Sequence edits in a minibinder against the transcriptional regulator MraZ

The target is the transcriptional regulator MraZ from Maritimibacter.

Target sequence: MAEVFLNGGRHKVDAKGRVSIPSGFRSVIAQGDPSDDTTHQPQFVIFFGDPRRNYLECYTIEAWEEIVARIKAMPRSSEKRKTAQFMYFHGSQKMSVDDTGRIVLPQKLRDKIGLSGEAEFVAAGDTFQIWEPGVFEEYEASRVSVIEALPDHIDAAALLDEDFDL

Starting binder, 88 residues: QEEEEEDAAARELDAEWEYLQAEAAEFYAEMAEEGDADQAEEYFEYFNDKTAELMKEYNAQDPDEDEDEEEEEEEEEERRRRREEEEQ

Predicted structure:
């Protein structure tokens, strides 16, 4: 039933940090943030709280609520919950997509992932990601290499099997 | 000159965003130490909403392009329907 992010693309980022969201992604964002208010701009959440990542993970409001629910299910005094609350709540930013399909990325987020003139929008199913294009090309090449190393008799669809290991 | 003013506005947005993020983190730390994690979470979401509104207002005040083609098509269709109704 729920739409997922598919495709993506490379979009220009202006000097102010404005960038257009792919139209297909905008549809999924809007489905994940339903509103009866015709003036409501669809919202989503950018997650940047993992210092090891060189990309931004972007959640629909609906998908973000699942993350919050999982954190709230943790024991209230546990170190795991305290760390997760810091990482996800301090390291996130709710965004609104304007009437022309654009968002503004703060400079600190652009610096974190190395954006300058273009951003790569990458579909990841129930999330999407924003990458610096050159960094994404390296990641993409690594994924292609894994696929190319599969034995000739193995269909790549085996990746979907629970028992299949790389 | 116009480029300089846009750069100053962008720096102002970045500074305000960073200030609000730091303020939210302080509130979170205070509430988390007192063991009121749900209240700390509520305040953090409040600050996130404030920064989202700031970015939206900034973007709306300085659009670089015209309305997209989809909106233009919808306006043309509405105008056409109105003309048809008036002809009856």
């Amino acid at each position: 039933m729920a739409e997922v992010f598919l495709n993506g693309g490379r979009h220009k980022v202006d000097a102010k940090g404005r960038v257009s969201i792919p139209s297909g992604f905008r549809s999924v964002i809007a489905q994940g943030d339903p509103s009866d208010d015709t003036t409501h701009q669809p919202q989503f959440v950018i997650f940047f709280g993992d210092p090891r990542r060189n990309y931004l993970e972007c959640y629909t409001i609906e998908a973000w609520e699942e993350i919050v629910a999982r954190i709230k299910a943790m024991p209230r005094s546990s170190e795991k919950r305290k760390t997760a609350q810091f990482m996800y709540f301090h390291g996130s930013q709710k965004m609104s997509v304007d009437d022309t399909g654009r968002i503004v990325l703060p400079q600190k987020l652009r610096d974190k992932i190395g954006l300058s003139g273009e951003a790569e929008f990458v579909a990841a199913g129930d999330t999407f990601q924003i990458w610096e294009p050159g960094v994404f090309e390296e990641y993409e090449a690594s994924r292609v290499s894994v696929i190319e190393a599969l034995p000739d008799h193995i269909d790549a669809a085996a990746l979907l099997d629970e028992d299949f290991d790389l | 000159q116009e480029e300089e003013e846009e750069d100053a506005a962008a720096r102002e947005l970045d500074a305000e965003w960073e200030y609000l993020q730091a303020e939210a983190a302080e509130f979170y730390a205070e509430m988390a130490e007192e063991g009121d994690a749900d209240q700390a979470e509520e305040y953090f979401e409040y600050f996130n909403d404030k920064t989202a509104e700031l970015m939206k207002e900034y973007n709306a005040q300085d659009p670089d392009e015209d309305e997209d083609e989809e909106e233009e098509e919808e306006e043309e269709e509405e105008r056409r329907r109105r003309r048809e109704e008036e002809e009856q």

Nothing here has been tested at the bench: the structures are models, and every verdict on binding is a computed prediction.

The starting design serves as the first current lead, and the first step makes two edits in its second helix, N48T and K56L. Together they are predicted to be harmless, ranking level with the current lead, which stays as it is. Asn48 hydrogen-bonds through its side chain to the target's Gln93 and to the backbone of the target's Ser92 and Lys94. Thr48 keeps the links to Gln93 and to the Lys94 backbone but loses the one to Ser92. At position 56, Lys lies against the target's Gln41, and Leu adds contact with Ser96 and Asp98. Threonine is still polar, which probably explains why so much of the hydrogen bonding survives.

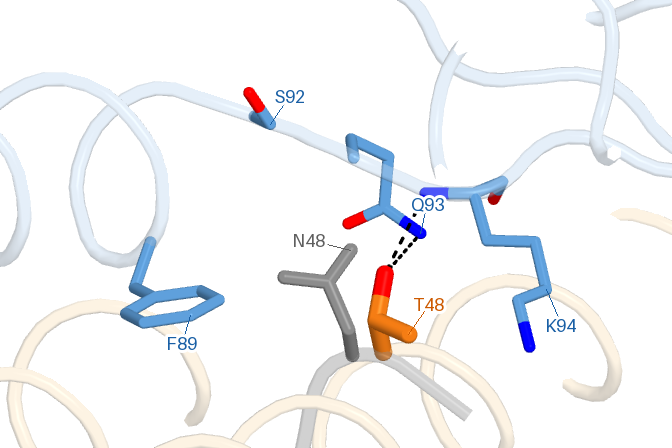
Close-up of N48T, with the old side chain in gray, the new one in orange and the target's Phe89, Ser92, Gln93 and Lys94 in blue. Only one of the repeated predictions is pictured each time, with dashes for its possible hydrogen bonds; a bond that most other predictions lack is treated as absent in the text.

The next step combines T51N, in helix 2, with P63D, in the loop that follows it. The pair is disfavored by the calculation, ranking plainly lower, and is not carried forward. In the current lead, Thr51 hydrogen-bonds to the target's Gln93, while Pro63 only just reaches the target's Arg102. The variant's placement on the target is not modelled with confidence, so its new contacts cannot be read. Asparagine is polar too, and an acid near an arginine looks reasonable on paper, so the contacts do not explain the result or say which edit is responsible.

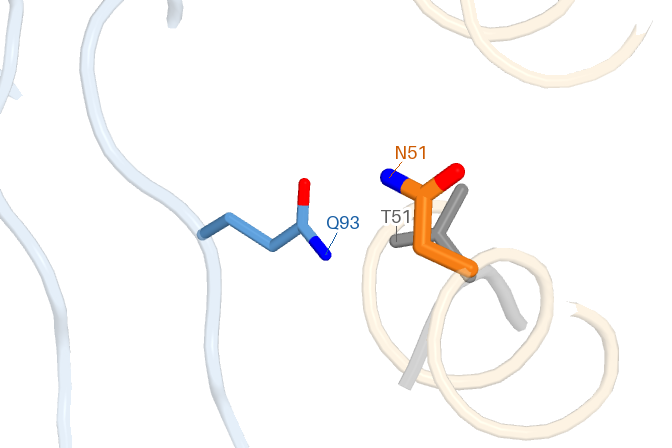
Close-up of T51N beside the target's Gln93.

W17T, in helix 1, is joined by N59W, in helix 2. This step is predicted to impair binding severely, and the current lead stands. Trp17 packs against the target's Phe48, Pro106, Lys108 and Leu109 and hydrogen-bonds to Gln93. Asn59 hydrogen-bonds to the target's Arg18 and Asp98 and rests on Val104. No reliable pose is available for the variant. A likely reason is that threonine is too small to cover the surface that tryptophan covers, though the exchange at 59 may contribute as well.

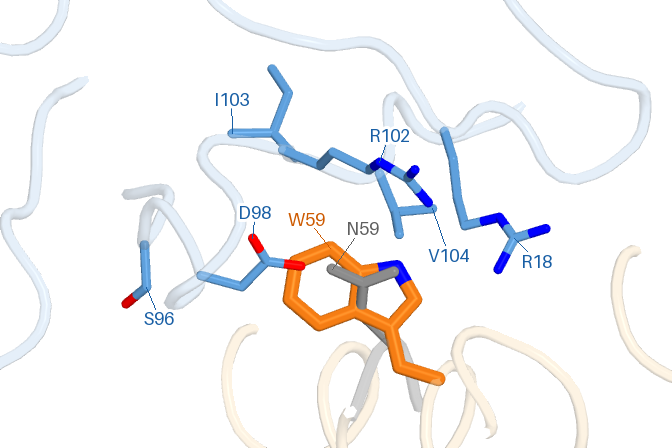
Close-up of N59W with the target's Arg18, Ser96, Asp98, Arg102, Ile103 and Val104.

The following step changes two acids, with D14R in helix 1 and D64Q in the loop before helix 3. It ranks far lower than the current lead and is dropped. The binder's Asp14 hydrogen-bonds to the backbone of the target's Gln107 and packs on that residue, while Asp64 forms a salt bridge with the target's Arg18. The model of the variant is too uncertain to show what replaces these contacts. The edits remove two negative charges and add a positive one, which probably suits a target site rich in lysine and arginine poorly.

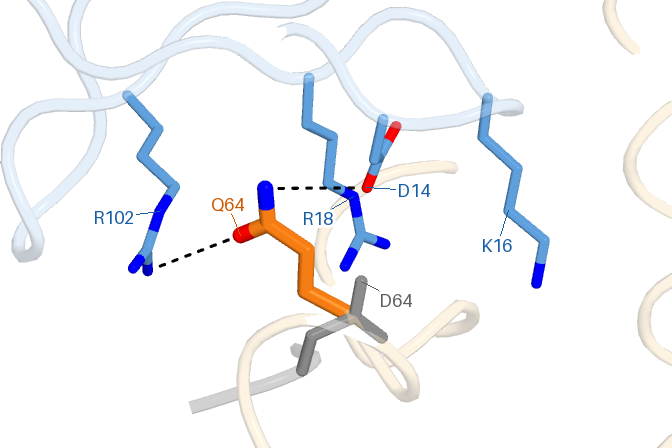
Close-up of D64Q with the target's Asp14, Lys16, Arg18 and Arg102.

Position 17 changes again in the next step, W17K, accompanied by A37Q at the start of helix 2. The calculation finds the pair strongly damaging, so the current lead is kept. Trp17 has the broad contacts already described, whereas Ala37 sits only at the fringe of the target's Arg76, Arg81 and Gln85. Once more the variant has no trustworthy pose. Lysine lacks tryptophan's aromatic surface and would bring a positive charge close to the target's Lys108, a plausible cause of the drop, although A37Q is not ruled out.

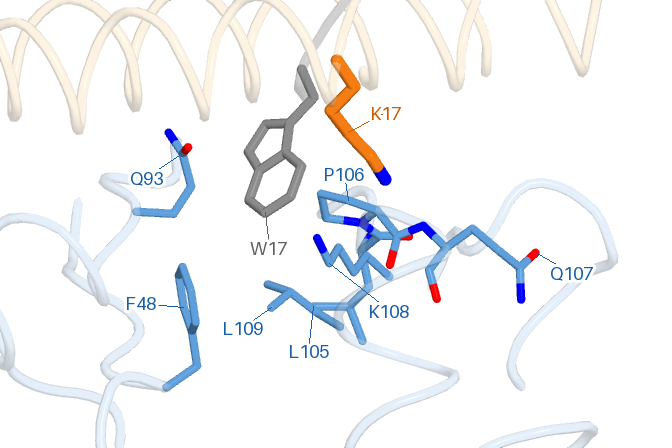
Close-up of W17K, laid onto the earlier design's pose, with the target's Phe48, Gln93, Leu105, Pro106, Gln107, Lys108 and Leu109.

N59F and D64A come next, and this pair is tolerated: it ranks about level, and the current lead does not change. Asn59 gives up its hydrogen bonds to the target's Arg18 and Asp98, but Phe59 packs across Arg18, Asp98, Arg102, Ile103 and Val104. Ala64 makes no steady contact, so the salt bridge to Arg18 is gone. Elsewhere in the binder, Ala10 now meets the target's Lys16, and Leu13 and Met55 meet Val104. The wider packing around the phenylalanine may offset the lost polar contacts.

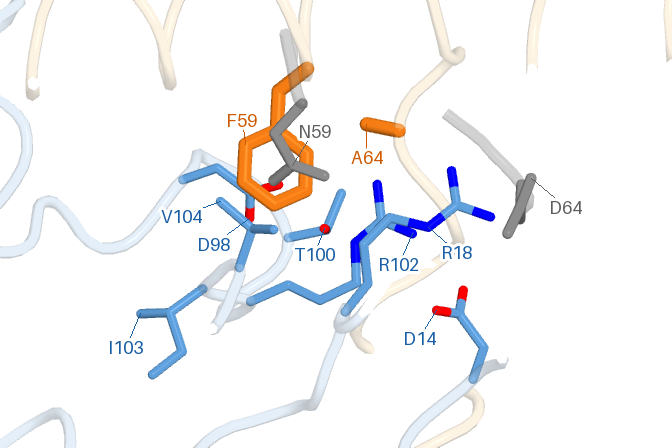
Close-up of N59F and D64A with the target's Asp14, Arg18, Asp98, Thr100, Arg102, Ile103 and Val104.

In helix 2, D49S is paired with K56W. The two are predicted to be harmless, with no real shift in rank, and the current lead remains. Asp49 forms a salt bridge with the target's Lys94, and Ser49 leaves that lysine without this partner. Trp56 packs on the target's Gln41, just as Lys56 does. The salt bridge at 49 may therefore be worth little in the model, unless the tryptophan makes up for it unseen.

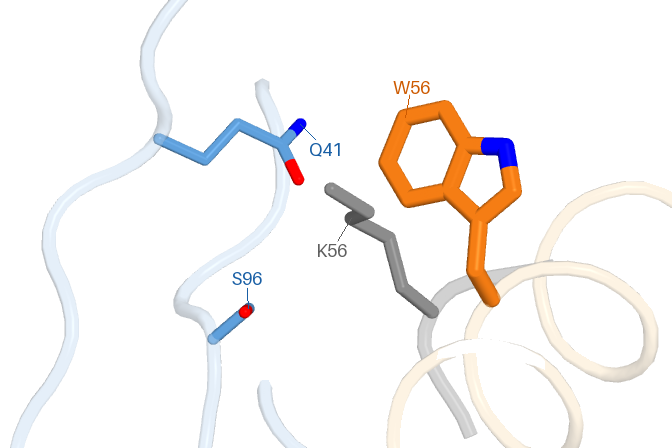
Close-up of K56W with the target's Gln41 and Ser96.

E18P, in the middle of helix 1, is then combined with N59I. The result ranks plainly lower and is set aside. Glu18 packs on the target's Lys108, and Asn59 has the polar contacts to Arg18 and Asp98 noted earlier. The variant's pose is not dependable. Proline tends to break or kink a helix, and that is the likelier fault here, since another hydrophobic side chain at 59, phenylalanine, is tolerated alongside D64A.

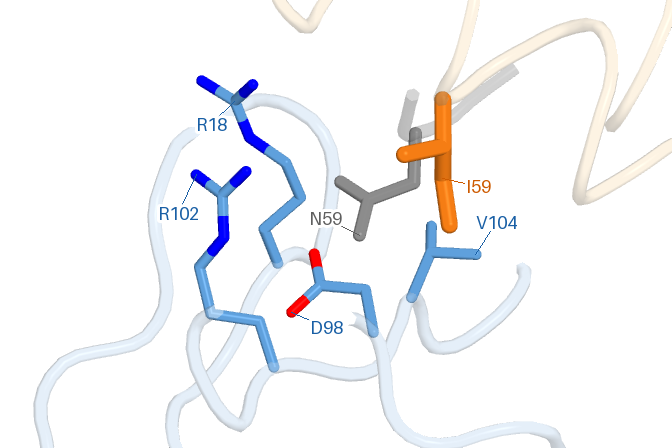
Close-up of N59I with the target's Arg18, Asp98, Arg102 and Val104.

Two alanines of helix 2 are changed in the next step, A40S and A52N. The pair is predicted to improve binding by a large margin, and it becomes the current lead. Ala40 has no steady contact, whereas Ser40 hydrogen-bonds to the target's Gln85 and packs on Phe89. Ala52 merely rests on the target's Lys94, while the side chain of Asn52 hydrogen-bonds to the backbone of Lys94 and Ser96. In helix 1, Ala29 now packs on the target's Phe86, Ala32 packs on Lys82, and the backbone of Met31 bonds to Gln85. Small polar side chains probably satisfy polar groups that alanine cannot, but the step does not divide the gain between them.

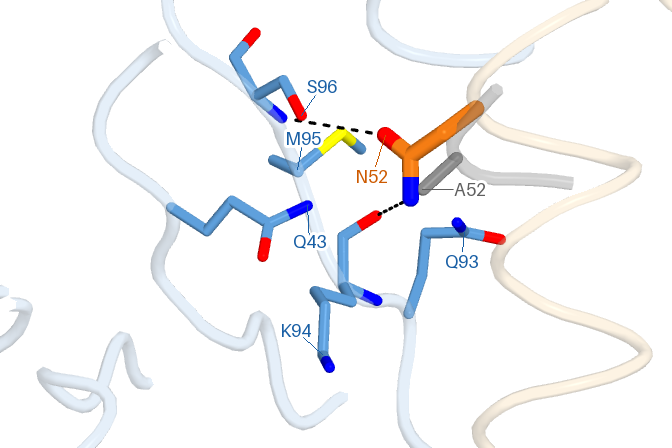
Close-up of A52N with the target's Gln43, Gln93, Lys94, Met95 and Ser96.

With Ser40 and Asn52 in place, the next step makes the edits S40K and F44N. They are predicted to be highly damaging, and the current lead is retained. Ser40 has the contacts just gained, and Phe44 packs on the target's Trp64, Phe89, Ser92 and Lys94. No confident model shows where the new side chains go. Asparagine cannot supply the aromatic packing of phenylalanine, which may account for much of the loss, but the lysine at 40 changes at the same time.

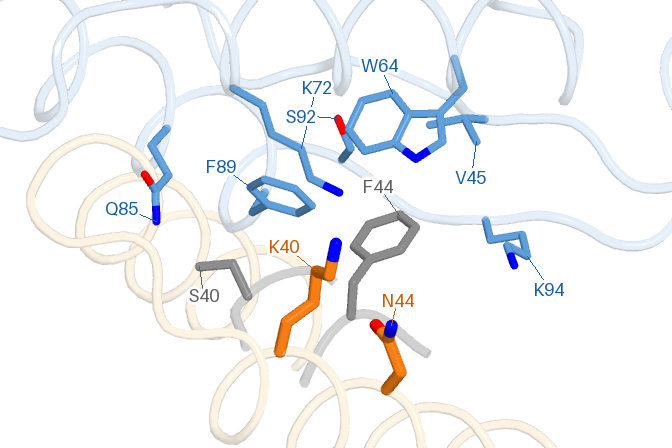
Close-up of F44N and S40K, laid onto the earlier design's pose, with the target's Val45, Trp64, Lys72, Gln85, Phe89, Ser92 and Lys94.

A32Y, in helix 1, and Y58Q, in helix 2, form the next pair. The calculation disfavors them heavily, and neither is kept. Tyr32 still packs on the target's Lys82 and Phe86 but leaves Gln85. Gln58 holds on to the target's Val104, yet loses the packing on Lys16 and the backbone hydrogen bond to Arg18. Nearby, the binder's Tyr28 and Ala29 come away from Phe86, although Tyr28 gains a hydrogen bond to the backbone of Phe89. The bulk of Tyr32 may crowd its neighbors, with the loss of Tyr58 as a second possible cause.

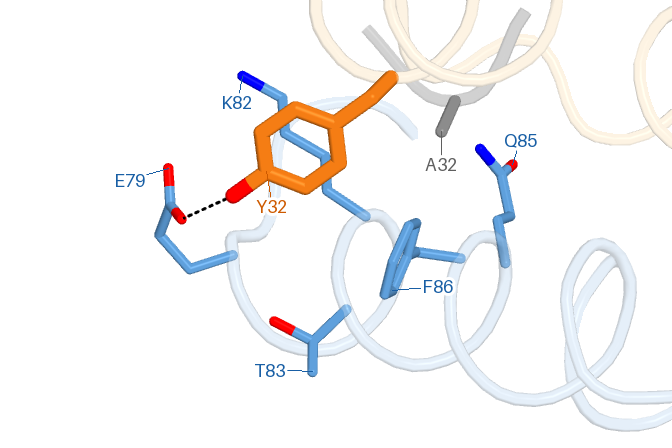
Close-up of A32Y with the target's Glu79, Lys82, Thr83, Gln85 and Phe86.

The next step edits neighboring positions in helix 1, L13F and D14G. It is predicted to be advantageous, ranking plainly higher, and both edits enter the current lead. Leu13 makes only marginal contact with the target's Val104, whereas Phe13 packs on both Val104 and Pro106. Gly14 gives up the contacts of Asp14 with Gln107. The binder's Gln21 gains packing on the target's Phe48 and side-chain hydrogen bonds to His90, while the salt bridges from Glu6 to Lys16 and from Asp62 to Arg18 disappear. The larger aromatic ring probably covers more of the nonpolar surface, but the benefit belongs to the pair.

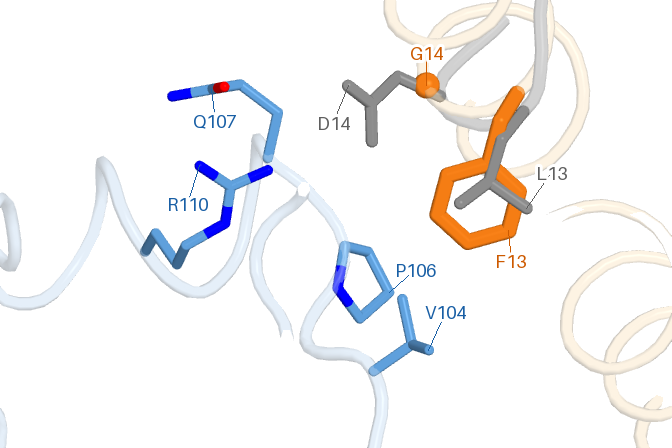
Close-up of D14G and L13F with the target's Val104, Pro106, Gln107 and Arg110.

Q21D and A25L, also in helix 1, follow. They rank far below the current lead, which is unchanged. Gln21 packs on the target's Phe48 and His90 and hydrogen-bonds to His90; Asp21 has a salt bridge with Lys108 instead. Leu25 adds Phe86 to the contact that Ala25 has with His90. Even so, the binder's Trp17 loses Phe48 and its hydrogen bond to Gln93, and Phe13 loses Val104. The added bulk of leucine may push the helix out of its best position, though the edit at 21 could also be to blame.

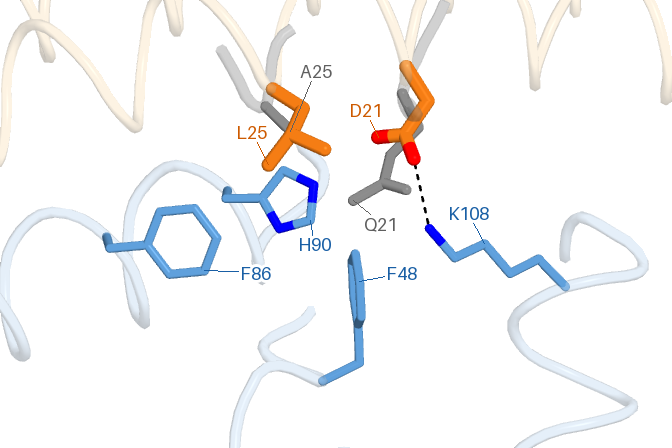
Close-up of Q21D and A25L with the target's Phe48, Phe86, His90 and Lys108.

Helix 3 receives E74D and E78L. The step is tolerated, ranking about the same, and the current lead is not replaced. Glu74 sits at the margin of the target's Ser23 and Asp74 makes no steady contact; position 78 has none before or after. Gln21, far from the edits in sequence, loses Phe48 and its side-chain hydrogen bonds to His90, yet the rank holds. Side chains that do not reach the target probably have little to contribute.

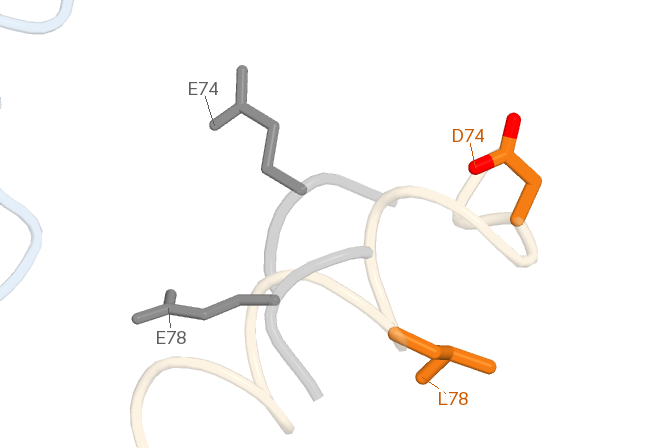
Close-up of E74D and E78L, with the old binder laid onto the new pose and no target residue near enough to be drawn.

F44W, in helix 2, is next tried with D62L, in the loop. This pair is neither favored nor disfavored, and the current lead stays. Trp44 keeps the target's Trp64 and Phe89, adds packing on Val45 and Lys94, and hydrogen-bonds to Ser92. Leu62 packs on the target's Lys16 and Arg18 but lacks the backbone hydrogen bond to Arg18 that Asp62 has. Asn59 and Asp64 of the binder also lose their polar contacts with Arg18. One aromatic side chain replaces another at 44, which probably preserves the essential packing.

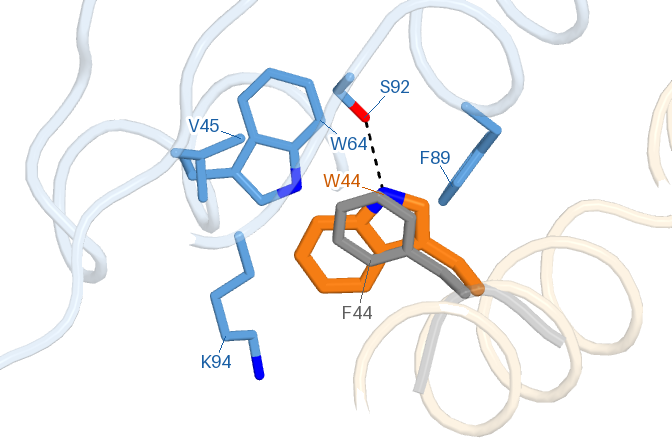
Close-up of F44W, from the step with D62L, showing the target's Val45, Trp64, Phe89, Ser92 and Lys94.

The same F44W then appears with E75L, in helix 3. Again the prediction is harmless, with no meaningful change, and the edits are not adopted. Trp44 makes the same contacts as in the previous step. Position 75 touches nothing steadily as either Glu or Leu, and Asp64 loses its salt bridge with the target's Arg18. The extra packing of tryptophan thus brings no visible gain, and the contacts do not say why.

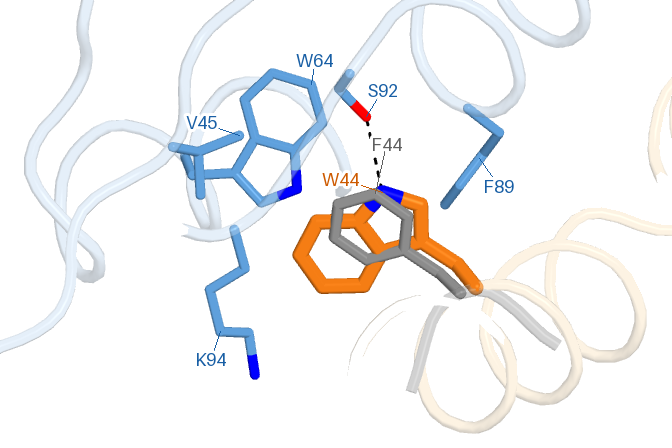
Close-up of F44W, from the step with E75L, showing the target's Val45, Trp64, Phe89, Ser92 and Lys94.

A10Q, in helix 1, is joined by A37V, in helix 2. The two are predicted to be tolerated, ranking level, and the current lead is left as it is. Gln10 gains a hydrogen bond to the target's Arg110 where Ala10 has no steady contact. Val37 keeps the packing on Lys72 and extends it to Gln85 and Phe89. Against this, Gln21 loses Phe48 and its side-chain hydrogen bonds to His90, which may cancel the new contacts.

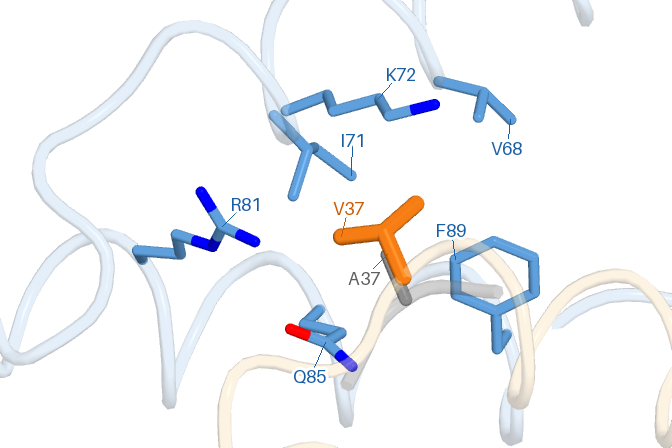
Close-up of A37V with the target's Val68, Ile71, Lys72, Arg81, Gln85 and Phe89.

The overall best is therefore the design carrying A40S, A52N, L13F and D14G, predicted to be far better than the start.

Final design: QEEEEEDAAAREFGAEWEYLQAEAAEFYAEMAEEGDADQSEEYFEYFNDKTNELMKEYNAQDPDEDEDEEEEEEEEEERRRRREEEEQ

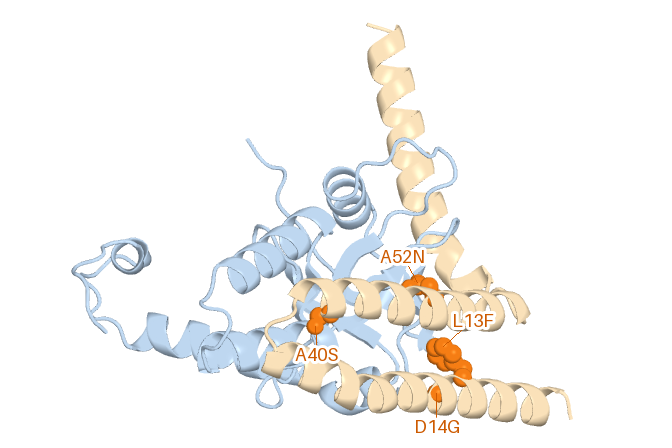
The whole final complex, with the target in pale blue, the binder in pale orange and the side chains that differ from the start as orange spheres.

Taken together, the predictions favor a binder that sets aromatic side chains on the target's nonpolar patches. Trp17 covers Phe48, Pro106 and Leu109, and both replacements there, threonine and lysine, rank far lower, each with a partner edit. Position 44 accepts phenylalanine or tryptophan against the target's Trp64 and Phe89, while asparagine fails in company with S40K. Phenylalanine at 13 is favored over leucine, together with D14G.

Between these anchors, helix 2 does well with small polar side chains facing the target's strand from Ser92 to Ser96. Ser40 and Asn52 arrive together with the largest gain, and position 48 accepts asparagine or threonine. Thr51 is best left alone, though the evidence against asparagine there is tied to P63D.

The target's many lysines and arginines suit acidic partners, such as the binder's Asp38 and Glu41 near Lys72 and Glu45 near Lys94. Not every acid is essential: the changes D49S and D64A are tolerated in their pairs. Adding positive charge is riskier, as the steps with D14R, W17K and S40K all rank far lower, although none isolates the charge.

The predictions also advise against proline within helix 1 and against added bulk at Ala25 and Ala32, where the helix lies close to the target's Phe86 and His90; each of these warnings comes from a paired step. Position 59 accepts asparagine or, with D64A, phenylalanine, while its tryptophan and isoleucine variants are clouded by their partners. Positions 56, 74, 75 and 78 appear permissive, so effort is better spent on the anchors.